This case concerns an amidase related to nicotinamidase, from Pseudomonadota, and a 66-residue minibinder meant to cover one face of it. No laboratory binding data support the rankings below; structures and outcomes alike are computed.

The target reads: MIELLKGFPSNVVAIACHGNVSRQDYDDVLIPAVEKALQSHDKVRMLYEVAPDFTGYDAGAAWEDFKTGMVHFTKWDRIAVITDIEWIAGAVKIFGVFLPSSVRVYPLAEAAQARLWITQAP
The starting binder reads: QEELEELAEEIIREILEIAEEVFEEMEEEGKINEEAIEELIARVLGPFRRLRRVYRLLREEEEEEQ

Folding the sequences together gives this model.
């Protein structure tokens, strides 16, 4: 399940992943939110929280995540990923080297720092 | 500049084709596979390095035209 988080500026797409995340969660929640933000902004930011009750992605969700990142390759200003899961953190750090955006990974204990950073002026 | 932009798009398409193939293999298992993610990373490193170089060249052309 993907929860759309509230209280962020309109150029920030903020979400939390709970339980199992499906392709439908991306199609119904994440993709529309990204497209809406891009209607009003040339560059957008992502806050992506992997919540403590997260159990996994199905393969379709993982594909939609990767595809969404790549089709908007030049549109990402900042990406903050909040996770204690080592393989997610590692993958994000590796892919983040190649993106033209600022990418940071935070542990769950530092979620407040991530929220501060993703909302700061450039 | 137009040639470099087209090359960047072609490289992105190449990366997406590789990723789709990898994720289709995971779909047969019904769940994400950490080993498949490692394979994805290994297969896309080359194209990603090329993509970074293309964007660096695009920036340099813009600076020279100013």
């Amino acid at each position: 399940m993907i929860e759309l988080l509230k209280g962020f500026p309109s150029n920030v797409v903020a979400i939390a992943c709970h339980g199992n995340v499906s392709r439908q969660d991306y199609d119904d929640v994440l993709i529309p939110a990204v497209e809406k933000a891009l209607q009003s902004h040339d560059k957008v930011r992502m806050l992506y929280e992997v919540a403590p009750d997260f159990t996994g992605y199905d393969a379709g969700a993982a594909w939609e995540d990767f595809k969404t990142g790549m089709v908007h390759f030049t549109k990402w200003d900042r990406i903050a990923v909040i996770t204690d899961i080592e393989w997610i953190a590692g993958a994000v750090k590796i892919f983040g080297v190649f993106l033209p955006s600022s990418v940071r990974v935070y542990p769950l204990a530092e979620a407040a720092q991530a929220r501060l950073w993703i909302t700061q002026a450039p | 500049q137009e040639e470099l932009e087209e090359l960047a798009e072609e490289i992105i398409r190449e990366i997406l084709e590789i990723a789709e193939e990898v994720f289709e293999e995971m779909e047969e298992e019904g769940k994400i596979n950490e080993e498949a993610i490692e394979e994805l990373i290994a297969r896309v490193l080359g194209p990603f390095r090329r993509l970074r170089r293309v964007y660096r060249l695009l920036r340099e052309e813009e600076e020279e035209e100013q």

The chemical problem is a broad, greasy surface edged with polar groups. Target helices present Trp63, Phe66, Met70, Trp87, Ile94, Phe95 and Phe98, while nearby loops offer Tyr57, Phe73 and exposed backbone, with Lys67 and Asp58 adding charge. A binder must bury the large nonpolar side chains without wasting its own polar groups. The starting binder is mostly helical and very rich in glutamate, so both its fit and its charge are open questions. Each step below is compared with the reference, meaning the best design so far.

The first step makes two replacements, I32V in the loop between the binder's helices and F48M on its second helix. The starting binder has no dependable predicted placement, so the old contacts of Ile32 and Phe48 cannot be stated. It is this pair that is being evaluated, and the resulting binder is predicted to be tighter than the reference, which it replaces. Val32 now lies against the target's Tyr57 and Trp87, its backbone hydrogen-bonded to that of Tyr57, and Met48 covers Met70 and Phe98. A flexible methionine may suit this uneven nonpolar surface, though the two effects cannot be separated.

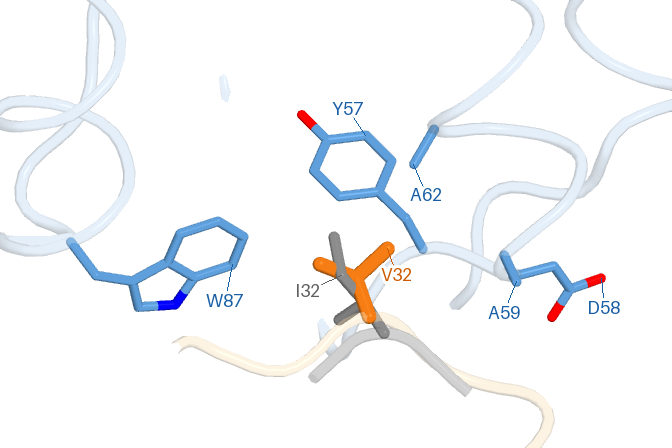
Close-up of I32V, with the old side chain gray, the new one orange, and the target's Tyr57, Asp58, Ala59, Ala62 and Trp87 blue. These views use one predicted model apiece and draw its polar contacts as dashes; a bond that most other predictions lack is treated as absent in the text.

The second step combines A19M, on the first helix, with R52Q, on the second. In the reference, Ala19 sits against the target's Trp63 and Phe66, and Arg52 against Phe98. The double variant's affinity for the target is estimated to be far lower than that of the reference, which stays. The model no longer places the binder reliably, so no new contacts can be read. Methionine may be too bulky where alanine fits closely, but the loss of arginine's charge could matter as much.

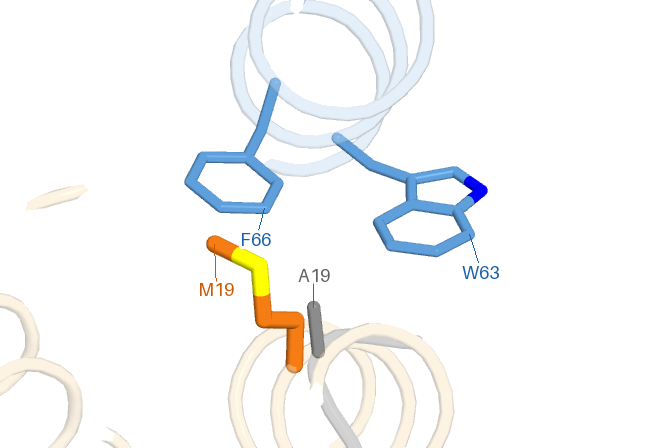
Close-up of A19M beside the target's Trp63 and Phe66.

The third step tries A19V together with G30S. Ala19 has the same two aromatic neighbors, and Gly30, in the loop, makes a backbone-to-backbone hydrogen bond with the target's Ala59. The model says that the pair weakens the interface, and the reference is kept. Again the predicted placement is lost. Added bulk at 19 is a plausible cause, but the change at 30 is not ruled out.

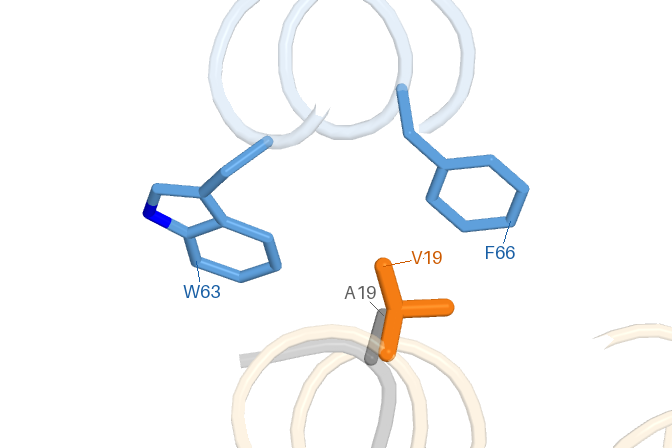
Close-up of A19V beside the target's Trp63 and Phe66.

The fourth step is a single replacement, E20K, on the first helix, where Glu20 rests against the target's Trp63. The affinity conferred by E20K is predicted to exceed that of the reference, and the variant is carried forward. Lys20 keeps the contact with Trp63, and elsewhere the binder's Arg52 gains a side-chain hydrogen bond to the backbone of Val97. A positive charge is generally a better companion than a negative one for an aromatic ring, which probably helps here.

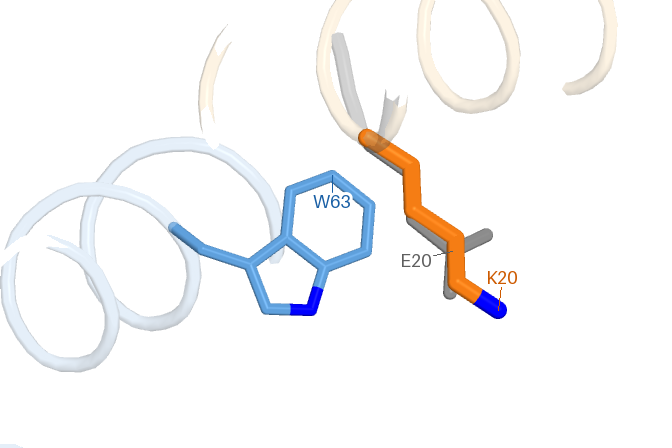
Close-up of E20K beside the target's Trp63.

The fifth step joins L16V, K31F and M48V. Leu16, on the first helix, nestles among the target's Trp63, Phe66, Lys67 and Met70; Lys31, in the loop, only grazes Asn20, Tyr57, Asp58 and Ala59; Met48 covers Met70 and Phe98. It is this trio that is being evaluated, and the resulting binder is predicted to be much looser than the reference, which remains. No trustworthy placement survives. The shorter valines probably fill less of the nonpolar surface, although K31F may contribute.

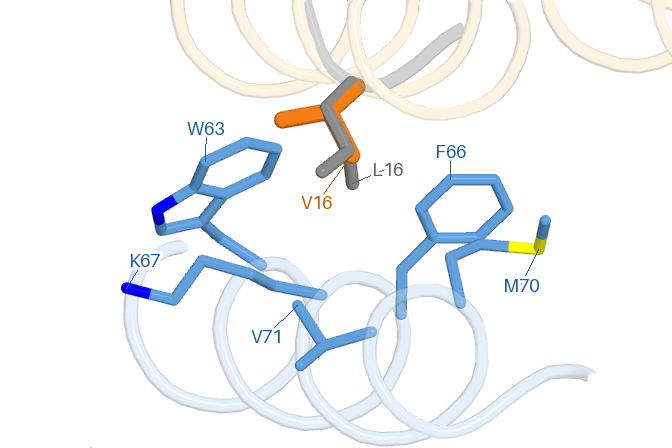
Close-up of L16V beside the target's Trp63, Phe66, Lys67, Met70 and Val71.

The sixth step pairs L16H with I41Y. Leu16 has the four neighbors just described, while Ile41, on the second helix, lies against the target's Ala91, Ile94 and Phe95. The double variant's affinity is estimated to be far lower than that of the reference, which is unchanged. The model cannot settle on a pose. A polar histidine among nonpolar groups is a likely burden, but this step alone cannot separate it from the tyrosine.

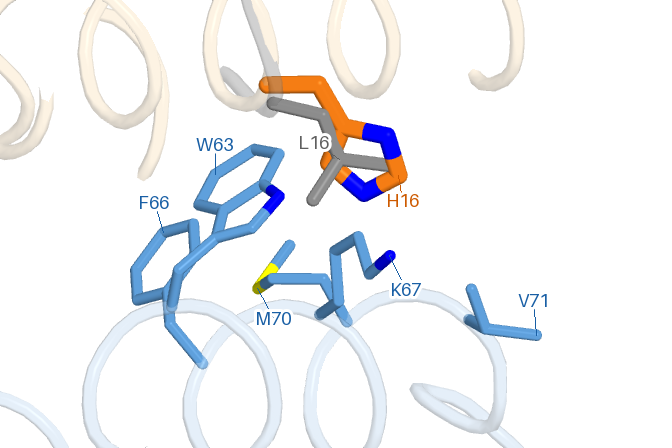
Close-up of L16H beside the target's Trp63, Phe66, Lys67, Met70 and Val71.

The seventh step makes I18K, E24D and E27D together. Ile18 and Glu24, on the first helix, have no lasting contact with the target, whereas Glu27, in the loop, forms a salt bridge with the target's Arg23. The model says that this set strengthens the interface, and it becomes the reference. Asp27 gives up the salt bridge and merely brushes Ala59; the binder's Phe23 leaves Phe66, while its Ile12 reaches Phe73 and its Met26 reaches Ala59. The new nonpolar contacts may outweigh the lost ones, but no single replacement can claim the gain.

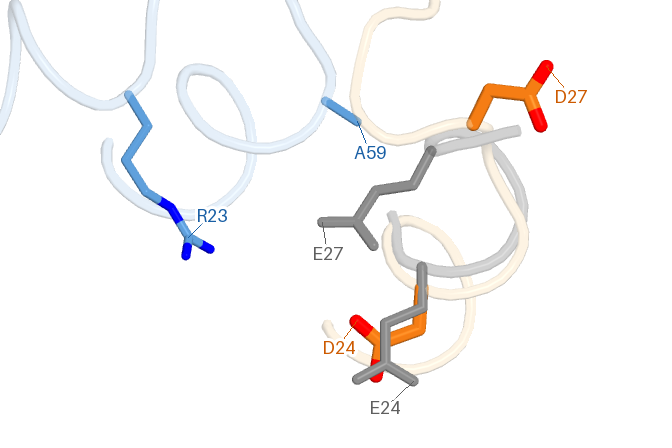
Close-up of E27D and E24D beside the target's Arg23 and Ala59.

The eighth step brings in L16W, L51V and R52V. Leu16 still touches Trp63, Phe66, Lys67 and Met70; Leu51, on the second helix, covers the target's Phe73; Arg52 lies on Val97 and Phe98 and hydrogen-bonds to the backbone of Val97. The affinity conferred by the trio is predicted to trail that of the reference by a wide margin, so nothing is carried forward. The pose dissolves. Tryptophan may be too large for leucine's place, yet valine at 52 also removes a charge and a hydrogen bond.

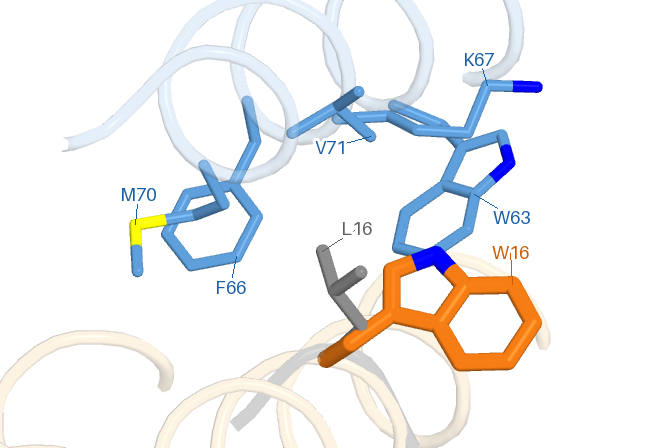
Close-up of L16W beside the target's Trp63, Phe66, Lys67, Met70 and Val71.

The ninth step combines I41Y and L45Q, both on the second helix. Ile41 now touches the target's Ile94 and Phe95, and Leu45 covers Phe98. It is this pair that is being evaluated, and the resulting binder is predicted to be about as tight as the reference, which is retained. Tyr41 keeps both contacts and adds Phe98, while Gln45 hardly reaches Phe98. Tyrosine's aromatic ring probably offsets some of the nonpolar surface lost at 45.

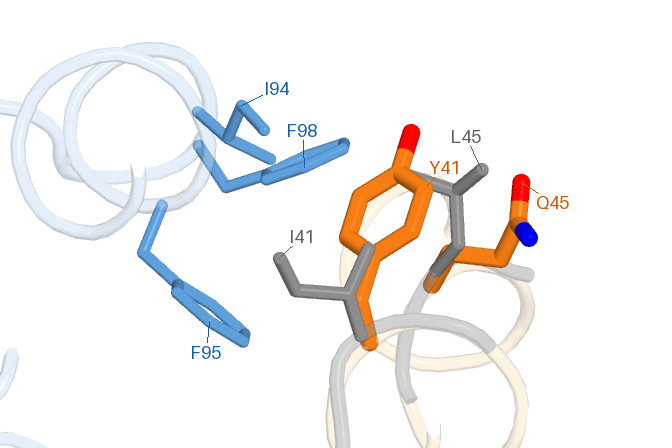
Close-up of I41Y and L45Q beside the target's Ile94, Phe95 and Phe98.

The tenth step is I41H alone, replacing the same isoleucine against Ile94 and Phe95. The variant's affinity is estimated to be close to that of the reference, which stays in place. His41 holds both contacts; nearby, the binder's Ile37 gains Ala91 and its Val44 loses Phe95. Histidine's flat ring can evidently still lie against these side chains in the model, which may be why so little changes.

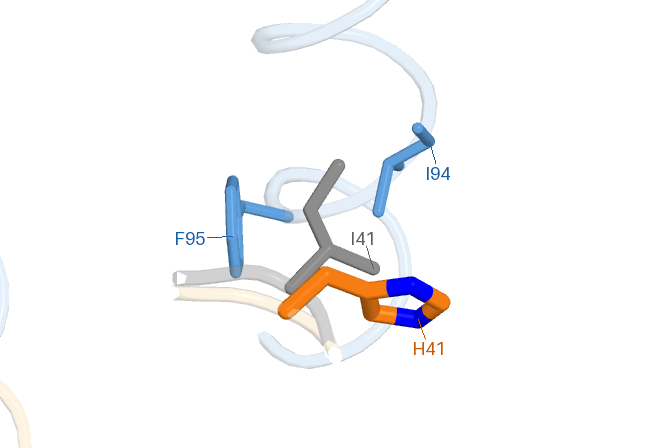
Close-up of I41H beside the target's Ile94 and Phe95.

The eleventh step joins L16N, E34I and R52W. Leu16 and Arg52 have the contacts already given, and Glu34, on the second helix, rests against the target's Trp87. The model says that the trio weakens the interface severely, and the reference holds. No pose can be relied on. Asparagine is short and polar where leucine meets a nonpolar cluster, a probable cause that the other two replacements leave unproven.

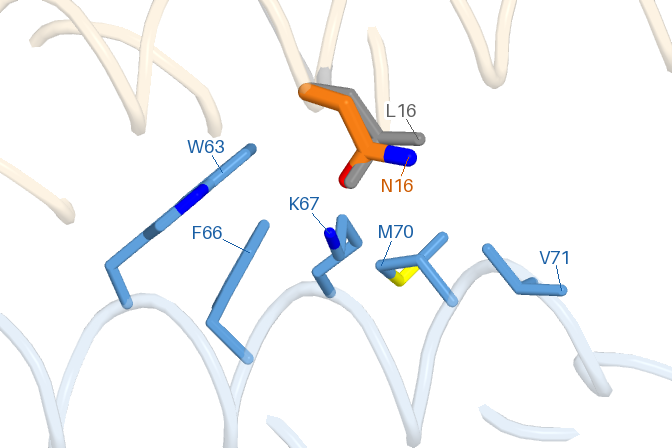
Close-up of L16N beside the target's Trp63, Phe66, Lys67, Met70 and Val71.

The twelfth step is L45R alone, at the leucine that covers the target's Phe98. The affinity conferred by L45R is predicted to equal roughly that of the reference, which is not replaced. Arg45 makes only slight contact with Ile94 and Phe98. Its long chain may keep enough nonpolar contact to offset the cost of its charge.

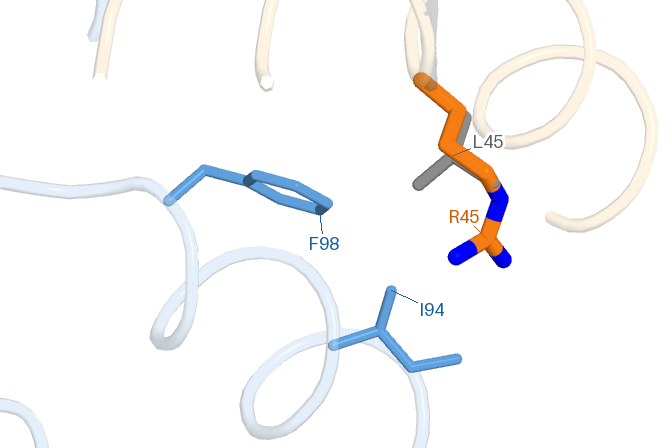
Close-up of L45R beside the target's Ile94 and Phe98.

The thirteenth step pairs L45V with L51N. Leu45 covers Phe98 and Leu51 covers Phe73. It is this pair that is being evaluated, and the resulting binder is predicted to be far looser than the reference, which is kept. The placement becomes unreliable. Since position 45 accepts other changes, polar Asn51 facing Phe73 is the likelier fault, though not an isolated one.

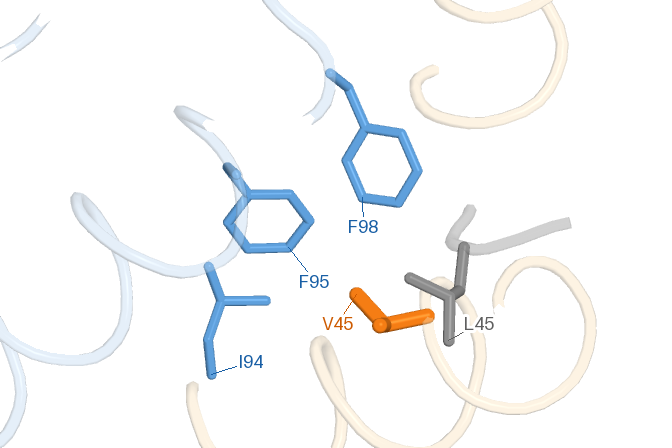
Close-up of L45V beside the target's Ile94, Phe95 and Phe98.

The fourteenth step adds E28R to L45R. Glu28, in the loop, has no lasting contact with the target; Leu45 covers Phe98. The double variant's affinity is estimated to be lower than that of the reference, which stands. Arg28 also makes no lasting contact, and Arg45 barely meets Phe98. Elsewhere, Phe23 gains Phe66 and Asp27 gains Ala59, but Ile12 loses Phe73, Ala19 loses Trp63 and Met26 loses Ala59. Because L45R alone costs little, E28R appears responsible, perhaps through this indirect shift.

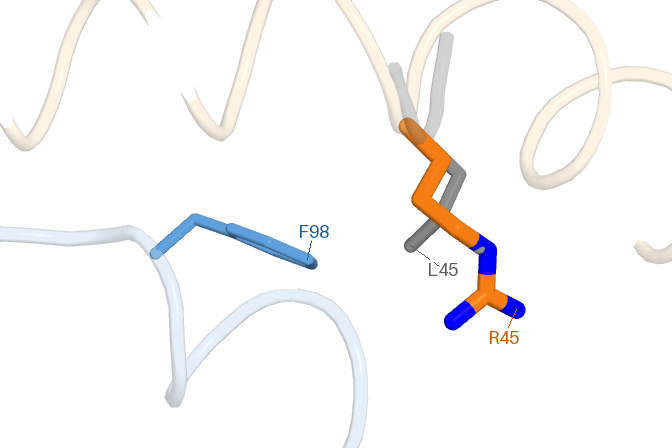
Close-up of L45R, here made together with E28R, beside the target's Phe98.

The fifteenth step combines E28F with I41M. Glu28 is again free of the target, and Ile41 touches Ile94 and Phe95. The model says that the pair weakens the interface, and the reference is unchanged. Phe28 finds no lasting contact, while Met41 keeps both of isoleucine's. The contacts therefore do not explain the loss.

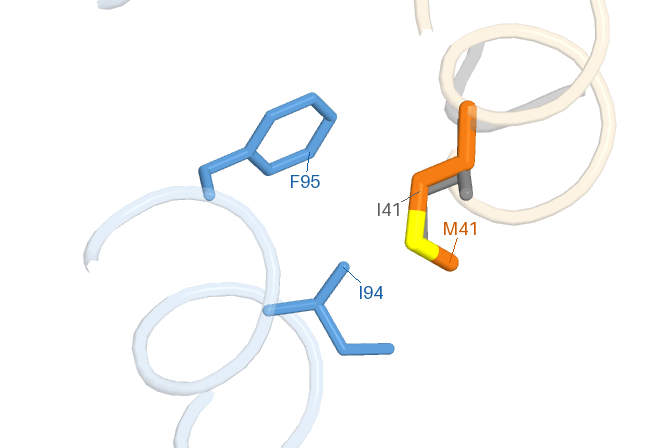
Close-up of I41M beside the target's Ile94 and Phe95.

The sixteenth step makes E2Q and A8I, both on the first helix and both at positions without lasting target contact. The affinity conferred by the pair is predicted to exceed that of the reference, and the variant takes its place. Neither Gln2 nor Ile8 gains a lasting contact, so the interface offers no explanation, and the credit stays shared.

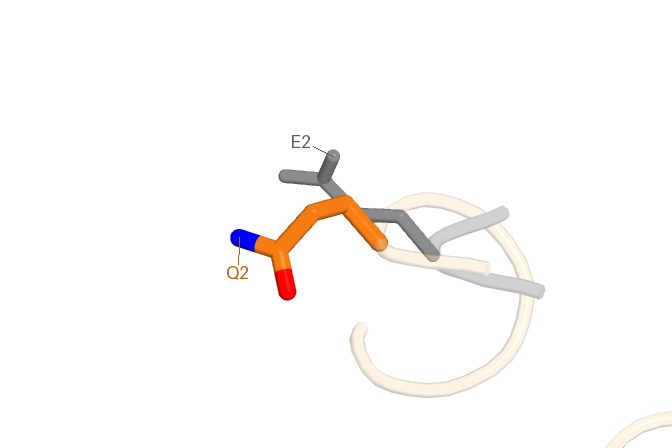
Close-up of E2Q, with no target residue near enough to be drawn.

This sixteenth design is the overall best, predicted to bind far more tightly than the starting one.

The final binder reads: QQELEELIEEIIREILEKAKEVFDEMDEEGKVNEEAIEELIARVLGPMRRLRRVYRLLREEEEEEQ

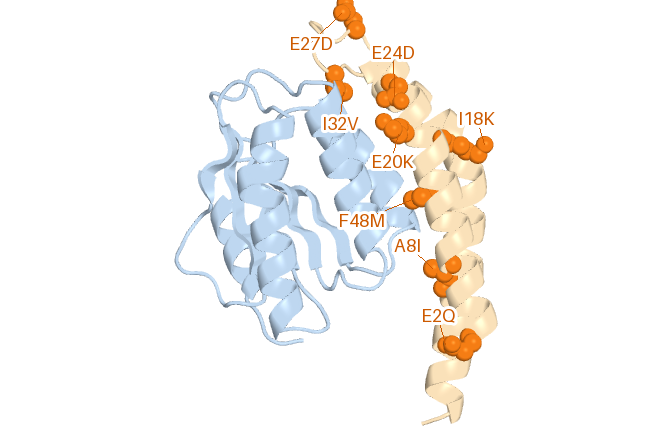
The whole final complex, with the target pale blue, the binder pale orange, and the side chains that differ from the start shown as orange spheres.

What the predictions favor is a nonpolar core with a few well-placed polar groups. On the first helix, Leu16 is central, meeting Trp63, Phe66, Lys67 and Met70; valine, histidine, tryptophan and asparagine all accompany large losses there, though never alone. Ala19 should probably stay small, and lysine at 20 is favored beside Trp63 on the evidence of a single replacement. In the loop, Val32 suits Tyr57 and Trp87, and Lys31 hydrogen-bonds to Thr55. On the second helix, Met48 serves Met70 and Phe98, Leu51 should remain nonpolar against Phe73, and Arg52 is best left alone, since every change there comes with a large loss, always in company. Positions 41 and 45 are more forgiving: histidine at 41 and arginine at 45 each cost little alone. The main things to avoid are polar or ill-sized side chains at 16, extra bulk at 19, and arginine at 28, which shows that even a residue without target contact can matter.